Mutating a nanobody against a bacterial thioesterase

The starting design is a 115-residue nanobody that sits across several strands of a bacterial thioesterase and an adjoining loop. Nothing here is measured: the structures and all effects on binding are computed predictions.

Target sequence: MISYDFHFKVYYKDVDQMGIVYYTRYFEMFEMARTELLNNIGIKVTDVEKNGIFLPVVSASCDYKKTASFEQELLIKTSISTLPKARLNIEYSVHLKKDLSLIASGITRHGFVDKNGKPNKPPAFLLNILNTFFDKDKETI

Starting binder: QLQLVESGGGLVQAGGSMRLSCAASRNIIDYIVGWHRQAPGKQRELVAKILSDITVYADSVKGRFTISRDNTKNTVYLQMNSLKVEDTAVYYCAATYQITLKDYWGQGTQVTVSS

Folding the sequences together gives this model.
Amino acid sequence: MISYDFHFKVYYKDVDQMGIVYYTRYFEMFEMARTELLNNIGIKVTDVEKNGIFLPVVSASCDYKKTASFEQELLIKTSISTLPKARLNIEYSVHLKKDLSLIASGITRHGFVDKNGKPNKPPAFLLNILNTFFDKDKETI
Amino acid sequence: QLQLVESGGGLVQAGGSMRLSCAASRNIIDYIVGWHRQAPGKQRELVAKILSDITVYADSVKGRFTISRDNTKNTVYLQMNSLKVEDTAVYYCAATYQITLKDYWGQGTQVTVSS
Repeated sequence: MISYDFHFKVYYKDVDQMGIVYYTRYFEMFEMARTELLNNIGIKVTDVEKNGIFLPVVSASCDYKKTASFEQELLIKTSISTLPKARLNIEYSVHLKKDLSLIASGITRHGFVDKNGKPNKPPAFLLNILNTFFDKDKETI
Repeated sequence: QLQLVESGGGLVQAGGSMRLSCAASRNIIDYIVGWHRQAPGKQRELVAKILSDITVYADSVKGRFTISRDNTKNTVYLQMNSLKVEDTAVYYCAATYQITLKDYWGQGTQVTVSS
């Protein structure tokens, strides 16, 4: 399993008139967090694209548990728990740093397509990188 | 499924120190792990919890207790310093999965602080 911690502070641009983070902002937080996860394991999306494969978001979901407000500090935990076949699935949890309460959770699912939008296999170099982290995470359960 | 085993409890004099350990049966990186305690005749209360490098403490233990984790050993520690008789309790390790909020509990370890 691959996991990465992304730290985020809520700014005025992120909140509605009630001072509460607007629901769509969580998907922007997910995008930032998964980008940093991939970078941390040596995968740049632009390098995948140079190999002729694109990663469109096929579906995205977010479950909202509690509100977040201006100037609060959030921890966004992002993980990849399965090797991709047709899809790369990424999971997210958003926690308030002050008390670790769960603010939101989510999933994004990404396809692999060529420049014409046709389904394609995950690039071998991507699978090779991902495999190194799953081998290190072998579970005894 | 997830099993938690506490160790390190026992008898200690007031003003002394003690370290509790919570060993998990598997990787706990995606769990909120914490310590709760229950004194005789009292309700169970949170002592400390940790997720990643973020820690939260009950006011009664701030500055005296430190929670930490070693992900390579799947273990969470509670360092208890400047112990008081009021810290006497059974200490429980608990883990909460971050997405489902399902709780797992250890069996508890007795800590007794004598004057």

Numbering runs sequentially along each chain, without an antibody scheme. Of the binder's three binding loops, CDR1 lies near the target's N-terminus, CDR2 covers a hydrophobic patch around target Leu75 and Leu100, and CDR3 reaches target Ser93 and Leu102. All three meet target Lys77. Each mutant is built on the running best, initially this design, and compared with it.

Q: Binder Asp30 rests against target Met1, and binder Ile54 against target Leu75, Lys97 and Leu100. How would asparagine in place of Asp30 and valine in place of Ile54 change engagement?

A: They strengthen predicted engagement, and this mutant becomes the running best. Asn30 keeps its contact and adds hydrogen bonds to target Ser3 and Ser79, while Val54 loses target Leu75. An amide, able to donate and accept hydrogen bonds, plausibly suits the serines, though neither mutation is tested alone.

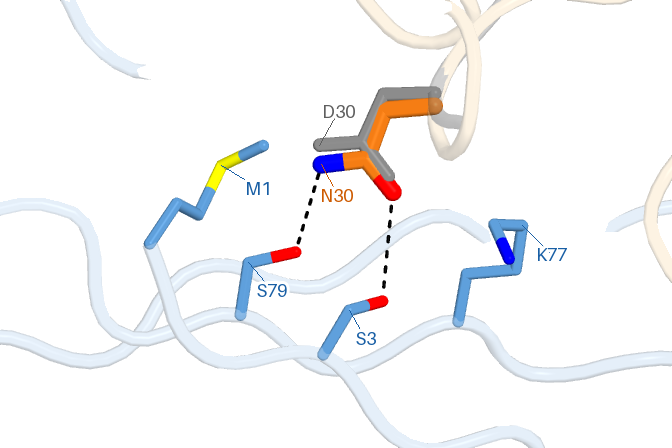
Asparagine (orange) in place of Asp30 (gray), with target Met1, Ser3, Lys77 and Ser79 (blue). Each close-up shows one of several predicted models, with close polar atoms joined by dashes; the text counts only contacts that most of the models share.

Q: Binder Val54 touches target Lys97 and Leu100, and binder Leu101 touches target Leu102. Would methionine in place of Val54 and valine in place of Leu101 be expected to raise or lower binding?

A: Lower it, most likely, and by a lot. The mutant has no reliably modelled position on the target, so contacts cannot explain the loss.

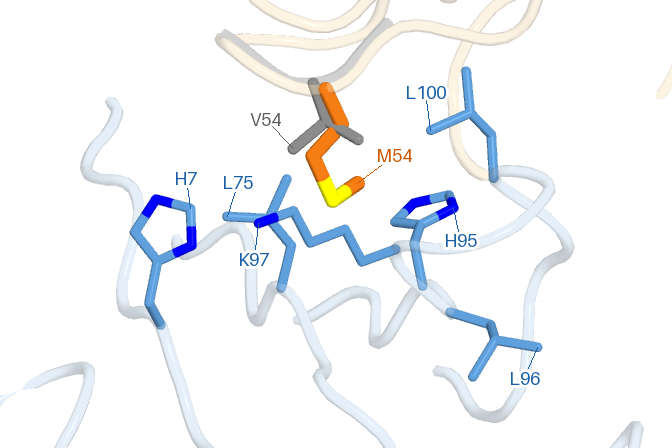
Methionine in place of Val54, near target Leu75, Lys97 and Leu100.

Q: Binder Ile29 hydrogen-bonds through its backbone to target Lys77, while binder Ile99 only grazes the surface around target Ser93. Is valine in place of both Ile29 and Ile99 an upgrade or a downgrade?

A: Neither; it is a predicted sideways move, and the running best stands. Val29 keeps the backbone bond, and Val99 settles against target Ser93 and Ser105 with no evident net benefit.

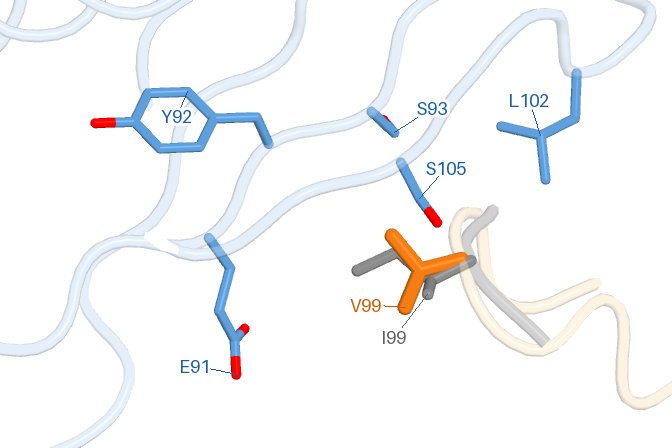
Valine in place of Ile99, near target Ser93 and Ser105.

Q: Starting from those same contacts, is the interaction likely to be reinforced by valine in place of Ile29 and proline in place of Ile99?

A: No, likely undermined. Pro99 makes no lasting contact, and neighboring Gln98 leaves target Lys77 and Ser93 for His95. Only position 99 differs from the previous mutant, which points to proline, perhaps because its ring constrains the CDR3 backbone.

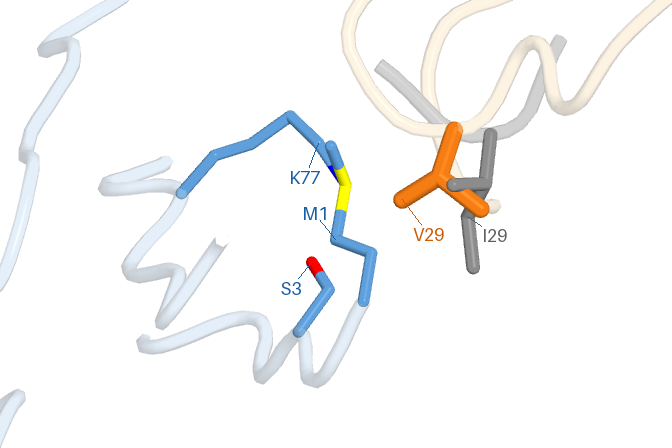
Valine in place of Ile29, near target Met1, Ser3 and Lys77.

Q: Binder Ile29 has its backbone bond to target Lys77, and binder Gln98 touches that lysine and hydrogen-bonds to target Ser93. Are aspartate in place of Ile29 and lysine in place of Gln98 bad news for binding?

A: Yes, predicted binding suffers badly. Yet Asp29 adds a salt bridge to target Lys77 and a hydrogen bond to Ser3, while Lys98 bonds to target Ser79 and the Lys77 backbone. These contacts do not explain the drop. One possibility is that drawing charged groups out of water costs more than the bonds repay.

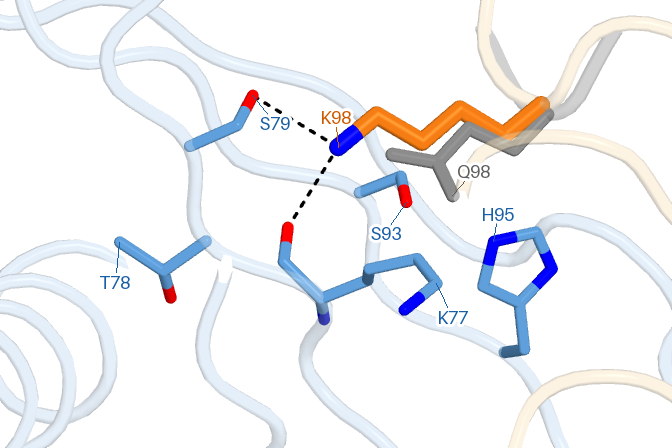
Lysine in place of Gln98, near target Lys77, Ser79 and Ser93.

Q: Binder Ile32 touches target Leu100, binder Val54 touches target Lys97 and Leu100, and binder Ile99 hardly reaches the surface. How would methionine in place of Ile32, isoleucine in place of Val54 and phenylalanine in place of Ile99 change engagement?

A: They strengthen modelled engagement, and all three carry forward. Met32 stays on target Leu100, the restored Ile54 regains target Leu75, and Phe99 spreads across target Lys77, Ser79, Glu91, Tyr92 and Ser93. Binder Gln98 shifts its hydrogen bond to target His95, and binder Ile29 picks up target Ser3. A broad ring probably covers these strands better than isoleucine does, but the credit belongs to the combination.

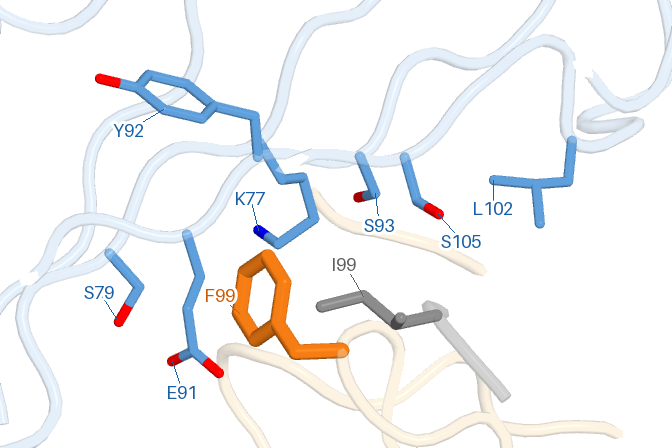
Phenylalanine in place of Ile99, near target Lys77, Ser79, Glu91, Tyr92 and Ser93.

Q: Binder Leu51 nestles among target Leu75, Lys77, His95 and Leu100, while binder Tyr97 skims target Met1, Ser81 and Glu91. Would phenylalanine in place of Leu51 and histidine in place of Tyr97 raise or lower binding?

A: Lower it sharply, by prediction, with no dependable bound arrangement to inspect. A ring may fit poorly in leucine's space, though His97 could also contribute.

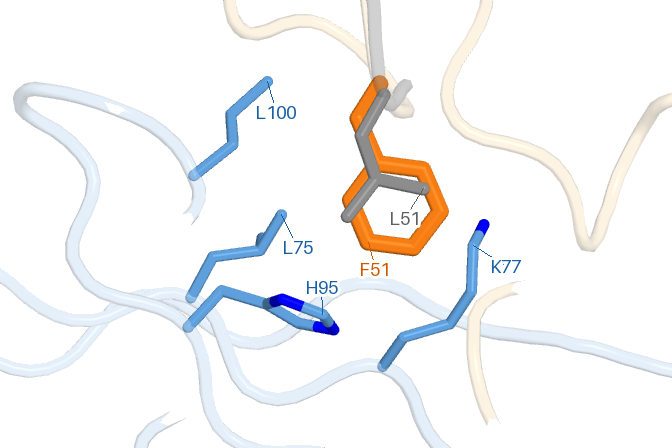
Phenylalanine in place of Leu51, near target Leu75, Lys77, His95 and Leu100.

Q: Binder Phe99 covers the strands around target Glu91, and binder Leu101 meets target Leu102. Is a mutant with asparagine in place of Phe99 and valine in place of Leu101 an upgrade or a downgrade?

A: A predicted downgrade. Asn99 only brushes the strands, Val101 has no steady partner, and binder Gln98 loses target His95. Both side chains are smaller, and the lost packing seems to outweigh a new hydrogen bond from binder Tyr97 to target Glu91.

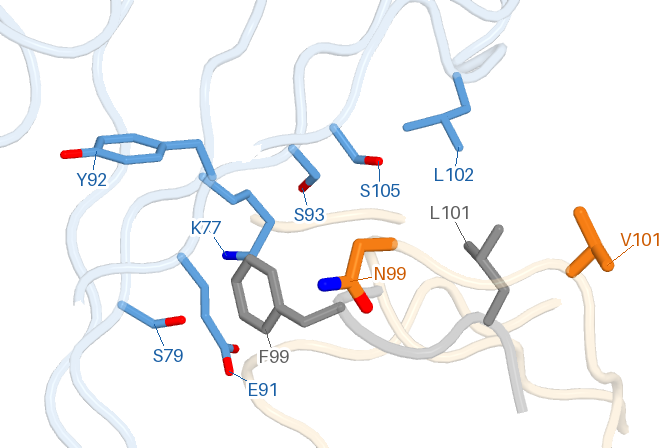
Asparagine in place of Phe99 and valine in place of Leu101, near target Glu91, Ser93 and Leu102.

Q: Binder Asn30 bonds to target Ser3 and Ser79, binder Leu51 sits in the hydrophobic patch, and binder Leu101 meets target Leu102. Are threonine in place of Asn30 and tryptophan in place of both Leu51 and Leu101 likely to reinforce the interaction?

A: No, they likely undermine it severely, and no trustworthy placement emerges. Crowding at position 51 would fit the earlier phenylalanine result, but any of the three could be responsible.

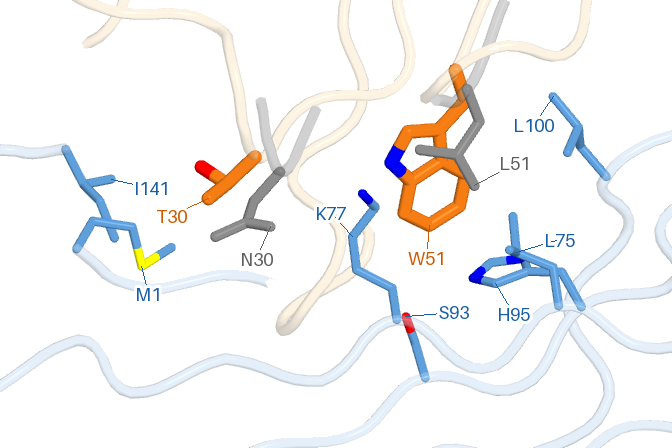
Tryptophan in place of Leu51 and threonine in place of Asn30, with target Met1, Leu75, Lys77 and His95.

Q: Binder Ser52 hydrogen-bonds to target Asp5 and Lys77. Binder Ile50 just grazes target Leu100, as binder Tyr97 does target Glu91. Are arginine in place of Ile50, threonine in place of Ser52 and phenylalanine in place of Tyr97 bad news?

A: Yes, computed binding falls steeply. The complex is too uncertain to show why, although a new charge and an extra methyl flanking binder Leu51 might disturb CDR2.

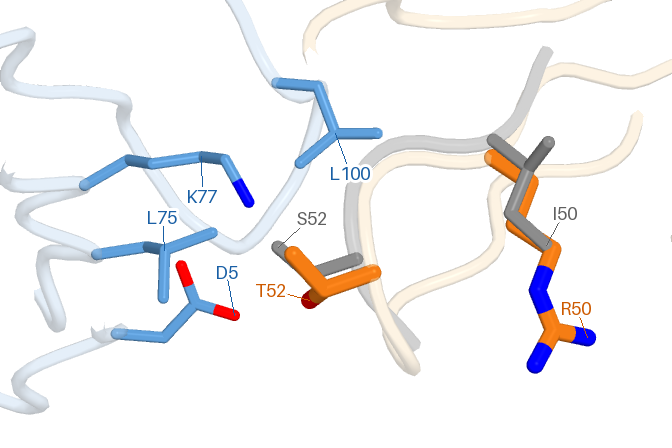
Threonine in place of Ser52 and arginine in place of Ile50, near target Asp5, Lys77 and Leu100.

Q: Binder Gln98 touches and hydrogen-bonds to target His95, while binder Lys102 has no regular target partner. How would glutamate in place of Gln98 and arginine in place of Lys102 change engagement?

A: They are predicted to strengthen it, giving a new running best. Glu98 lies against target Ser93 and His95 and hydrogen-bonds to both, plausibly because its carboxylate can accept a bond from each. Arg102 makes no steady contact either, but an indirect contribution remains possible.

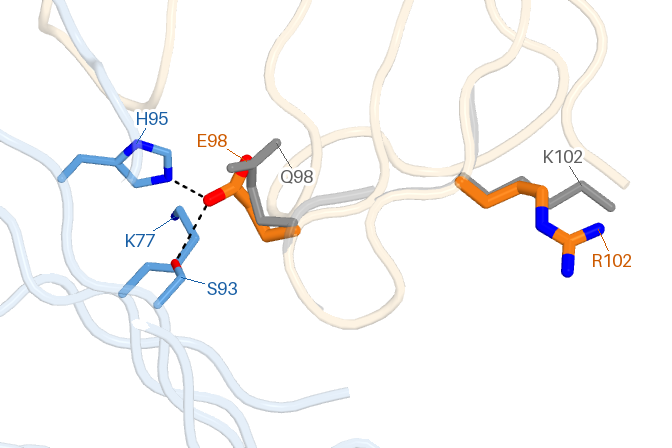
Glutamate in place of Gln98 and arginine in place of Lys102, with target Lys77, Ser93 and His95.

Q: Binder Ser52 links target Asp5 and Lys77, and binder Leu101 leans on target Leu102. Would threonine in place of Ser52 and glycine in place of Leu101 be expected to raise or lower binding?

A: Lower it greatly, most likely. Thr52 bonds only to target Asp5, Gly101 scarcely reaches target Leu102, and CDR1 loses hydrogen bonds to target Ser3 and Lys77. A new salt bridge from binder Glu98 to target Lys77 apparently cannot offset losses across all three loops.

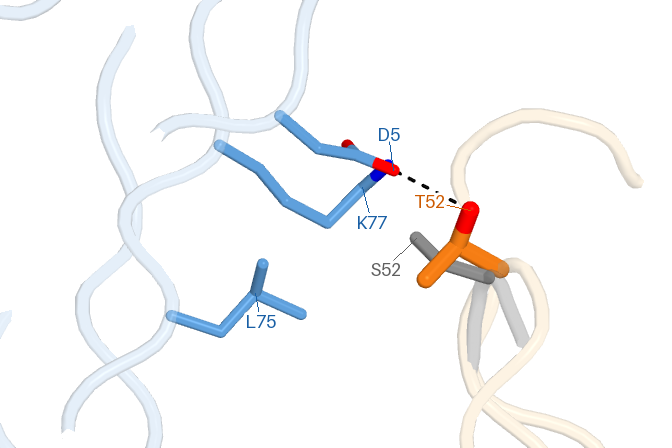
Threonine in place of Ser52, near target Asp5, Leu75 and Lys77.

Q: Binder Leu51 occupies the patch by target Leu75, and binder Phe99 covers target Lys77, Ser79, Glu91 and Tyr92. Do phenylalanine in place of Leu51 and leucine in place of Phe99 make an upgrade or a downgrade?

A: A large predicted downgrade. Phe51 keeps the same neighbors, but Leu99 retains only target Glu91, and binder Glu98 loses its hydrogen bonds. So a ring can be accommodated at 51, perhaps with strain, while the visible losses fall in CDR3.

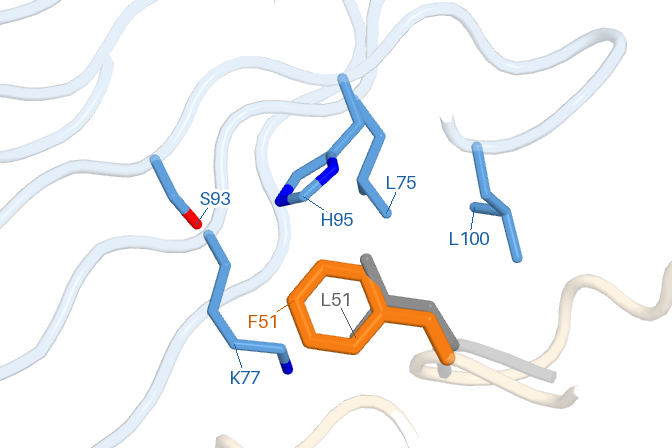
Phenylalanine in place of Leu51, with target Leu75, Lys77, Ser93, His95 and Leu100.

Q: Binder Ile29 touches target Ser3 and bonds to Lys77, while binder Lys49 touches target Leu100 and bonds to the Asp99 backbone. Is the interaction likely to be reinforced by tyrosine in place of both Ile29 and Lys49?

A: No, likely much undermined. Tyr49 reproduces lysine's contacts, but Tyr29 trades its partners for target Asp5. Binder Asn30 loses target Ser79, and binder Glu98 loses target Ser93, suggesting that the bulkier rings shift the binder's seating.

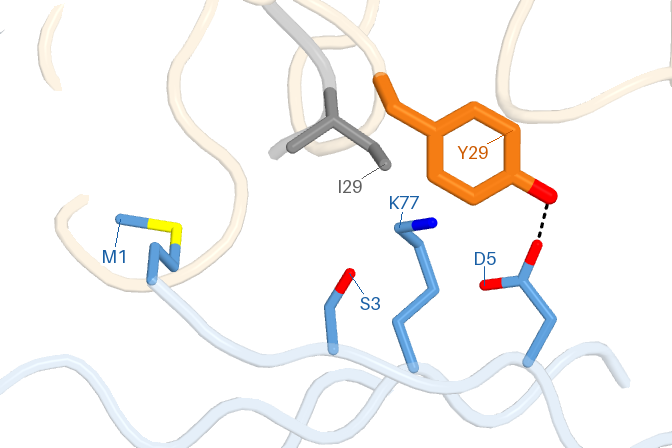
Tyrosine in place of Ile29, near target Ser3, Asp5 and Lys77.

Q: With binder Phe99 on the target's strands and binder Leu101 on target Leu102, are asparagine in place of Phe99 and tryptophan in place of Leu101 bad news?

A: Yes, expected binding suffers heavily. Neither new residue holds a contact, and binder Glu98 loses its hydrogen bonds, although binder Tyr97 gains target Glu91. Alongside Asn99, a larger residue at 101 seems no better a substitute for leucine than a smaller one.

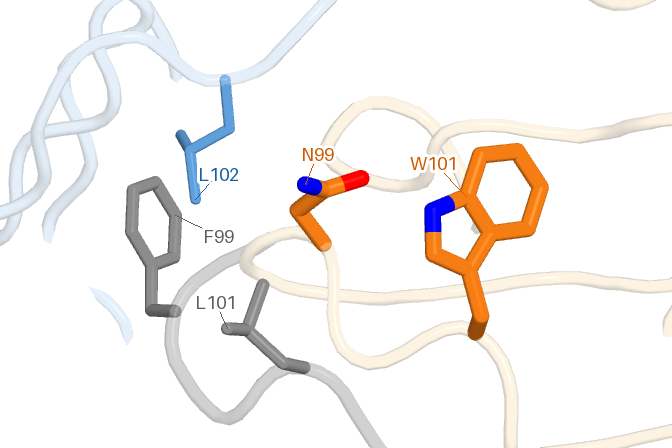
Asparagine in place of Phe99 and tryptophan in place of Leu101, with target Leu102 and the old binder overlaid on the new pose.

Q: Binder Ile29 meets target Ser3 and Lys77, binder Val56 rests on target Asp99 and Leu100, and binder Phe99 spans the strands. How would glutamate in place of Ile29, histidine in place of Val56 and leucine in place of Phe99 change engagement?

A: They greatly weaken predicted engagement. Glu29 makes only glancing contact, His56 gains a bond to the target Lys98 backbone but leaves Leu100, and Leu99 again holds only target Glu91. Binder Leu101 also loses its partner. Thinner packing at several sites is the likely reason.

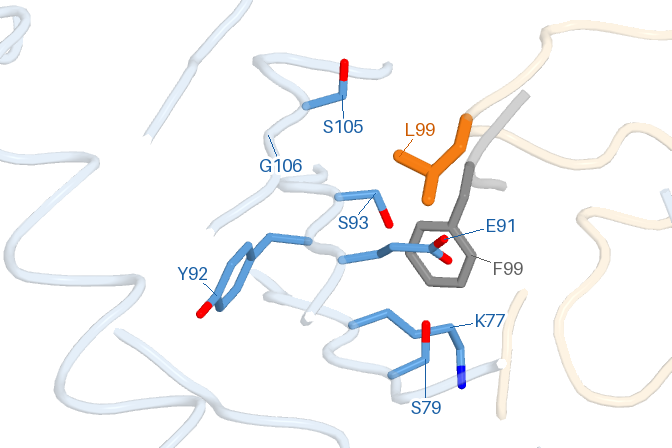
Leucine in place of Phe99, near target Lys77, Ser79, Glu91 and Tyr92.

The overall best has asparagine in place of Asp30, methionine in place of Ile32, glutamate in place of Gln98, phenylalanine in place of Ile99 and arginine in place of Lys102. It is predicted to bind far better than the starting design, with a confidently modelled interface.

Final binder: QLQLVESGGGLVQAGGSMRLSCAASRNIINYMVGWHRQAPGKQRELVAKILSDITVYADSVKGRFTISRDNTKNTVYLQMNSLKVEDTAVYYCAATYEFTLRDYWGQGTQVTVSS

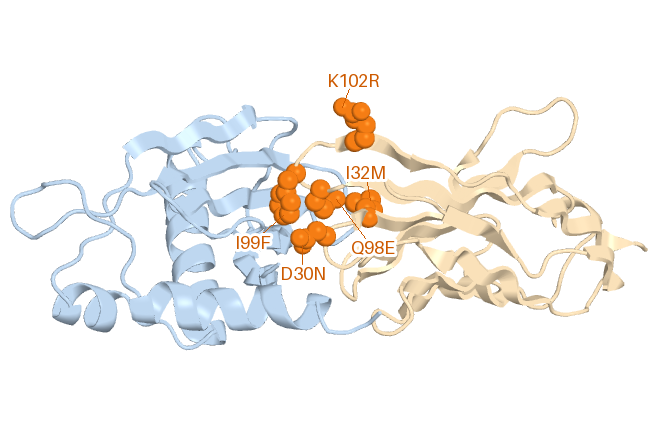
The final complex, with the target pale blue, the binder pale orange and side chains that differ from the start as orange spheres.

Because the mutations come in groups, the target's preferences at single positions are inferences. In CDR1, the predictions favor isoleucine or valine at 29, with its backbone bonded to target Lys77, and a neutral amide at 30 for target Ser3 and Ser79. In CDR2, they favor aliphatic Leu51, Ile54 and Val56 around target Leu100, joined by CDR1's Met32, with Lys49 bonding to the target's loop and a small serine at 52 linking target Asp5 and Lys77. In CDR3, they favor a hydrogen-bond acceptor such as glutamate at 98 for target Ser93 and His95, an aromatic ring at 99 across the strands, and leucine at 101 against target Leu102.

The predictions disfavor mutants with charged or aromatic residues at binder position 29, rings at 51, threonine at 52, lysine at 98, proline, asparagine or leucine at 99, or a replacement for Leu101. On this surface, an added hydrogen bond or salt bridge is seldom predicted to make up for disturbed packing.